Researcher: The target is a nitroreductase/quinone reductase family protein from Actinomycetes: MWARVFATGRTPWPVATLEVIGRKSGKPVRLPIIIADLEGERYLVSMLGEDTNWVRNVRAAEHRAVLLQRDRTAVRLDEVPVAHRAPIIKRYCKVATSGRVHIPVDPNAPIAAFEAIATGYPVFRIVPQA

The starting antibody Fv, with heavy (HC) and light (LC) chains each numbered sequentially: VH: QVQLVQSGAEVKKPGSSVKVSCKASGGTFSSNTINWVRQAPGQGLEWMGGIIPIFDYANYAQKFQGRVTITADKSTSTAYMELSSLRSEDTAVYYCARIYSFEDDPIDGMDVWGQGTTVTVSS VL: QSVLTQPPSASGTPGQRVTISCSGSSSNIGGGYVNWYQQLPGTAPKLLIYDNDERPSGVPDRFSGSKSGTSASLAISGLQSEDEADYYCAANPNGPYTEVFGGGIKLTVL

Modeller: All structures and binding outcomes here are predicted, and none is measured.

Researcher: What does HC Y57→I/D108→N do?

Modeller: Computed binding goes up, making this the best design so far. In CDR-H2, isoleucine keeps target V15 but gives up P12. In CDR-H3, asparagine rests against target R30 without the former salt bridge. Elsewhere, HC F55 and LC Y97 gain hydrogen bonds, which may offset the losses, though neither edit can be credited alone.

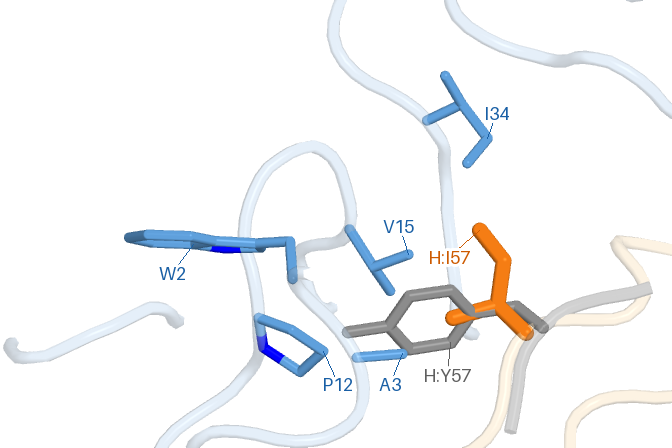
HC Y57→I near target P12 and V15, with the old side chain gray, the new one orange and target residues blue. Each close-up shows one of several predicted models, with close polar atoms joined by dashes; only those that persist from model to model count as bonds in the text.

Researcher: Building on that, what about HC N59→V with LC G31→Y/G95→S?

Modeller: It comes out behind in the prediction. LC Y31 in CDR-L1 reaches target Q69 through R72, while LC S95 adds little. Valine cannot make HC N59's hydrogen bond to the target R10 backbone, and LC Y97 loses hydrogen bonds too, possibly outweighing the new contacts.

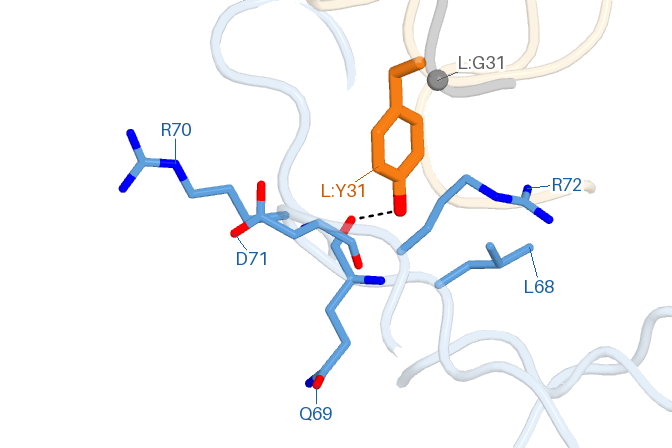
LC G31→Y beside target Q69, R70, D71 and R72.

Researcher: And LC Y33→Q/P93→L/N94→L/Y97→F?

Modeller: Predicted binding is reduced. CDR-L1 loses the hydrogen bond from LC Y33 to target E19. The CDR-L3 edits remove polar groups and release target G9, R10 and T11, though the cost cannot be assigned to any one edit.

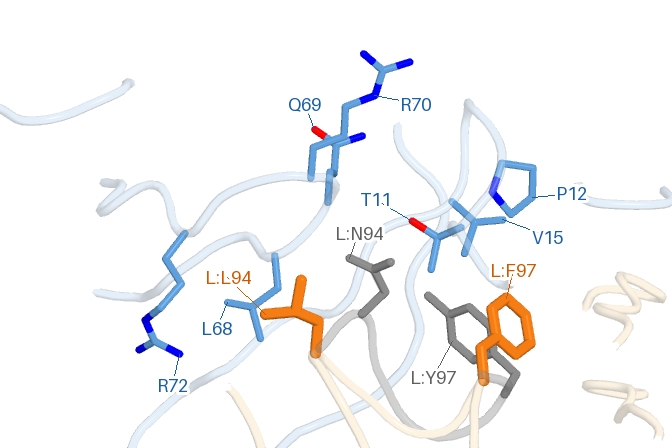
LC N94→L/Y97→F with target T11, P12, V15 and Q69.

Researcher: How does HC E103→L/N108→G with LC Y97→V fare?

Modeller: Computed binding drops sharply. Valine seems too short to replace LC Y97 against target T11, V15, T17 and P32, and HC G108 has no side chain to lay against target R30. The antibody shifts, and HC D104 loses its salt bridge to target R23.

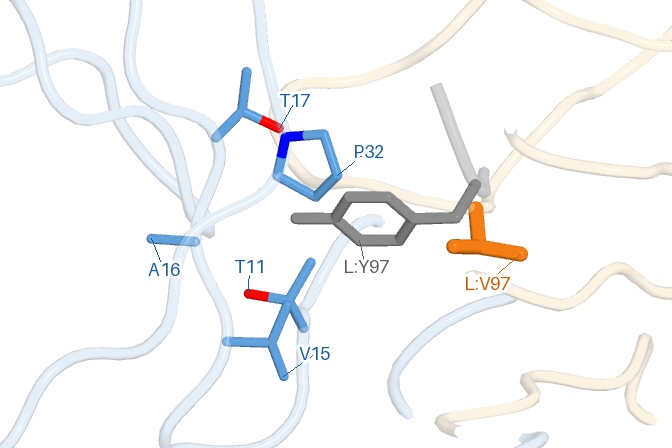
LC Y97→V with target T11, V15, T17 and P32.

Researcher: What about HC I54→S with LC G95→S?

Modeller: That is predicted to be deleterious. HC I54 in CDR-H2 lies against target M47 and L48, a hydrophobic pair that small, polar serine no longer covers. LC position 95 only grazes target T17 either way, so the lost packing is the likelier cause.

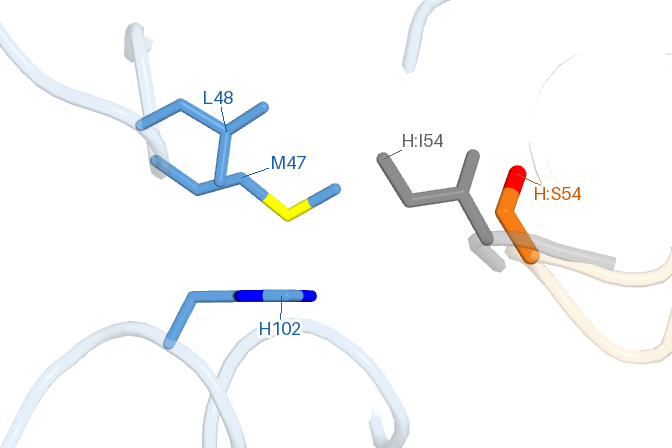
HC I54→S near target M47 and L48.

Researcher: And HC I54→T with LC D51→Q?

Modeller: This variant also falls behind in the prediction. Threonine keeps target M47 but loses L48 and the backbone hydrogen bond to S98. In CDR-L2, glutamine trades a salt bridge with target R30 for a hydrogen bond to the P28 backbone. Either change could matter.

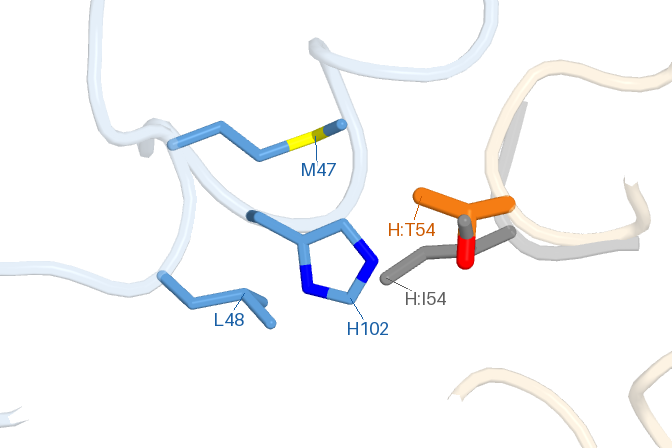
HC I54→T near target M47 and L48.

Researcher: What happens with HC I52→V/P106→L and LC N94→S?

Modeller: Computed binding goes down. HC V52 still meets target P32, and HC L106 adds target R30 to V29. The clearer loss is in CDR-L3, where LC S94 leaves target G9, R10, T11 and T17 for the Q69 backbone.

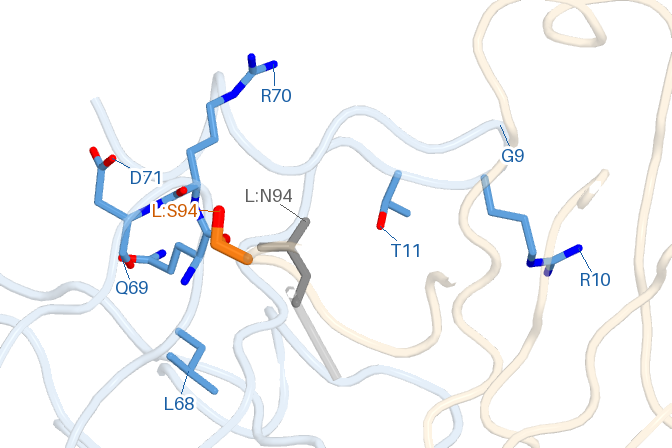
LC N94→S with target G9, R10, T11 and Q69.

Researcher: How about HC D105→H with LC G31→R/P96→V?

Modeller: Predicted binding is improved, and this becomes the best design so far. LC R31 hydrogen-bonds to the target R70 backbone, while LC V96 lies along target R30 and L31, where proline met P32. HC H105 lets go of target S25, but the antibody repositions and HC E103 gains a salt bridge to target R23. The edits' separate shares are unknown.

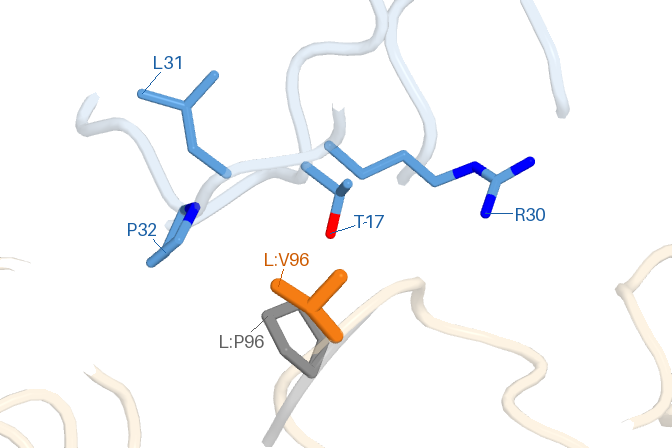
LC P96→V beside target T17, R30, L31 and P32.

Researcher: From there, HC E103→D/H105→N with LC Y97→F?

Modeller: It is predicted to be deleterious. HC E103 pairs with target R23 and K24, whereas the aspartate sits away from that basic loop in this variant's pose, plausibly the main cost. HC position 105 stays out of contact, and LC position 97 moves from target V15 to W13.

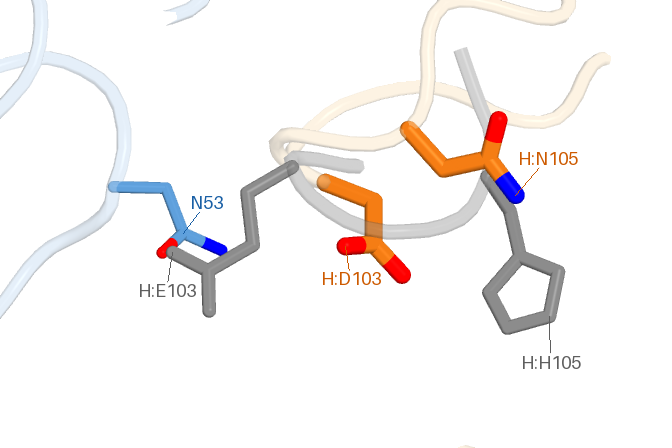
HC E103→D/H105→N near target N53, with the old binder laid onto the new pose.

Researcher: What of HC N59→L/S101→N with LC Y50→F/E54→T?

Modeller: Predicted binding is reduced. HC L59 gains target F6 and P12, and HC N101 gains target L31 and P32. However, LC T54 forfeits the salt bridge to target K27, and HC E103 loses its bridge to target R23. Framework LC Y50 has little contact to lose. The added packing apparently fails to repay the lost charge pairs.

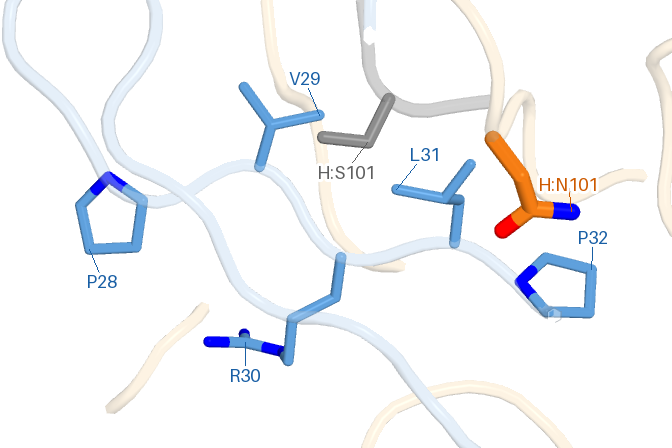
HC S101→N alongside target P28 through P32.

Researcher: And HC N59→M/S101→W/D104→Q/P106→L?

Modeller: Computed binding falls. HC M59 finds target F6 and HC W101 covers target L31 and P32, but uncharged HC Q104 loses the salt bridge to target K24. HC L106 releases target S25, and HC E103 loosens its hold nearby. Again, new packing comes with fewer ties to the basic loop.

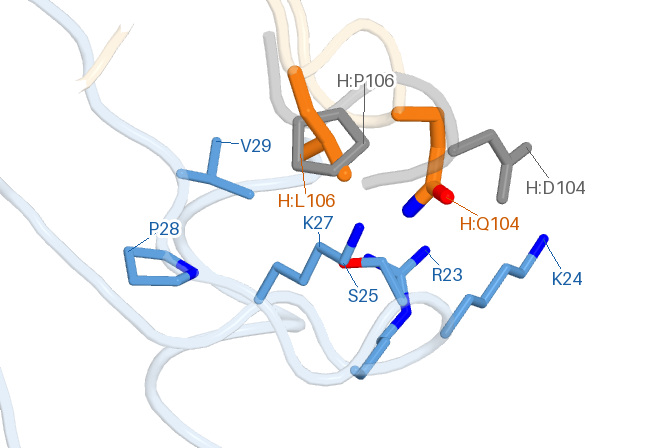
HC D104→Q/P106→L with target R23, K24, S25 and K27.

Researcher: What does HC F55→P/A58→E with LC Y33→D/N94→V give?

Modeller: It comes out far behind in the prediction. HC F55 spans target P32, I33, I34 and M47, of which proline keeps only I34, and proline lacks a backbone NH for hydrogen bonding. LC D33 pairs with target R30 but brings negative charge close to E19. Both are plausible culprits, since the other edited positions change their contacts little.

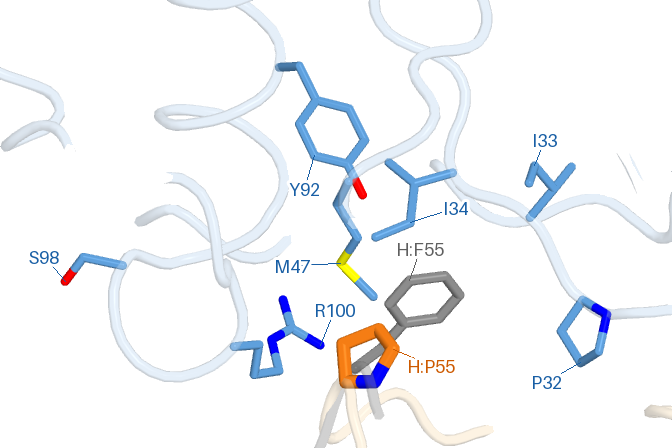
HC F55→P among target P32, I33, I34, M47 and S98.

Researcher: How does HC F102→D/E103→D with LC N92→D/Y97→F do?

Modeller: It is predicted to be beneficial and becomes the best design so far. HC D103 nestles into the target loop, hydrogen-bonding to the backbones of R23, K24 and S25 while pairing with R23's charge. LC F97 moves to target P12. HC E103→D and LC Y97→F also appear in a losing variant, so context matters. HC D102 and LC D92 may favor this pose, but their scant contacts don't show how.

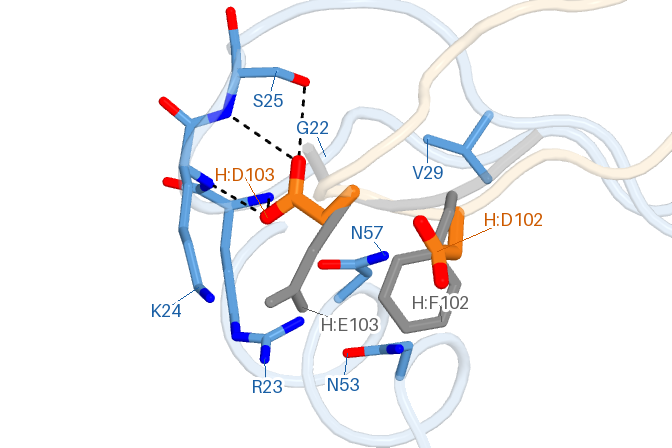
HC F102→D/E103→D with target G22 through S25, V29 and N53.

Researcher: On that design, HC S101→I with LC V96→G?

Modeller: Predicted binding is greatly reduced. Glycine removes LC V96's contacts with target T17, R30, L31 and P32, and may make CDR-L3 floppier. HC I101 picks up target P32, but the pose changes and HC D103 loses part of its grip on the basic loop.

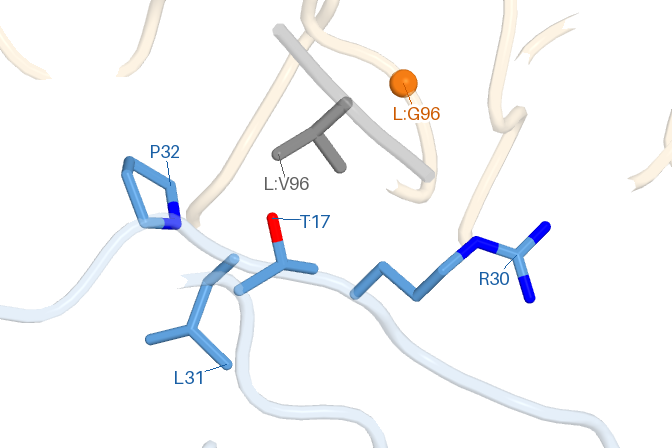
LC V96→G beside target T17, R30, L31 and P32.

Researcher: What about HC D104→S with LC P93→N?

Modeller: Predicted binding is essentially unchanged, so the edits are not kept. By now HC D104 only brushes target K24, and LC P93 only skims target G9 and L68, which may explain why both are replaceable.

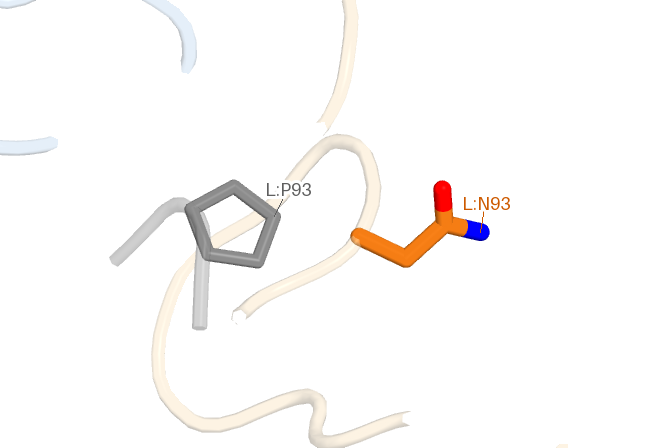
LC P93→N, with the old binder laid onto the new pose.

Researcher: And HC F55→I with LC N94→T?

Modeller: That is predicted to be about neutral and is not carried forward. Isoleucine stays hydrophobic but touches only target I34 and S98, while LC T94 exchanges target G9, T11 and T17 for a backbone hydrogen bond with R70. The contacts don't fully explain this tolerance.

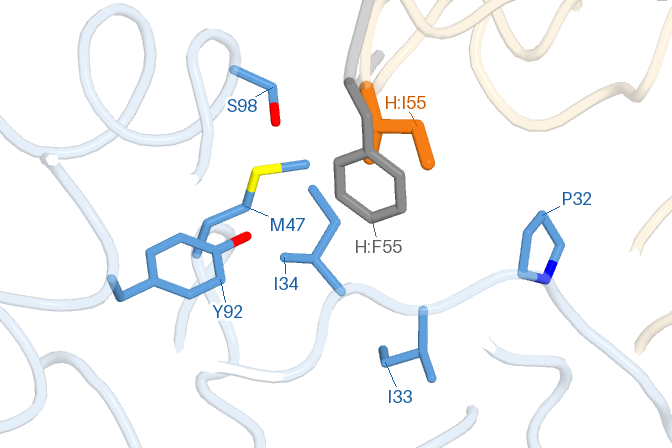
HC F55→I among target P32, I34, M47 and S98.

Researcher: Which design is best overall?

Modeller: The one carrying HC Y57→I/F102→D/E103→D/D105→H/D108→N and LC G31→R/N92→D/P96→V/Y97→F. It comes out far ahead of the start in the prediction, with a confidently modelled interface: VH: QVQLVQSGAEVKKPGSSVKVSCKASGGTFSSNTINWVRQAPGQGLEWMGGIIPIFDIANYAQKFQGRVTITADKSTSTAYMELSSLRSEDTAVYYCARIYSDDDHPINGMDVWGQGTTVTVSS VL: QSVLTQPPSASGTPGQRVTISCSGSSSNIGRGYVNWYQQLPGTAPKLLIYDNDERPSGVPDRFSGSKSGTSASLAISGLQSEDEADYYCAADPNGVFTEVFGGGIKLTVL

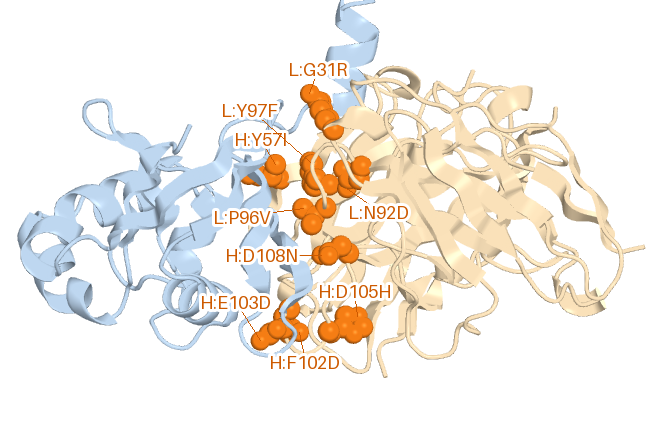
The final complex, target pale blue and binder pale orange, with side chains that differ from the start as orange spheres.

Researcher: What does this target want from a binder?

Modeller: Judging from grouped edits, the predictions favor hydrophobic side chains at HC 54 and 55 against target I34, M47 and L48, and valine at LC 96 along target R30 to P32. They favor acids facing the basic stretch: HC D103 seated at target R23 to S25, LC E54 at target K27 and LC D51 at target R30. LC Y33 and LC R31 add hydrogen bonds to target E19 and R70.

They disfavor small polar residues at HC 54, proline at HC 55, glycine at LC 96, an acid beside target E19 and, probably, losing the aromatic ring at LC 97. They also disfavor extra bulk at HC 101, which each time accompanies lost contact with the target's basic loop.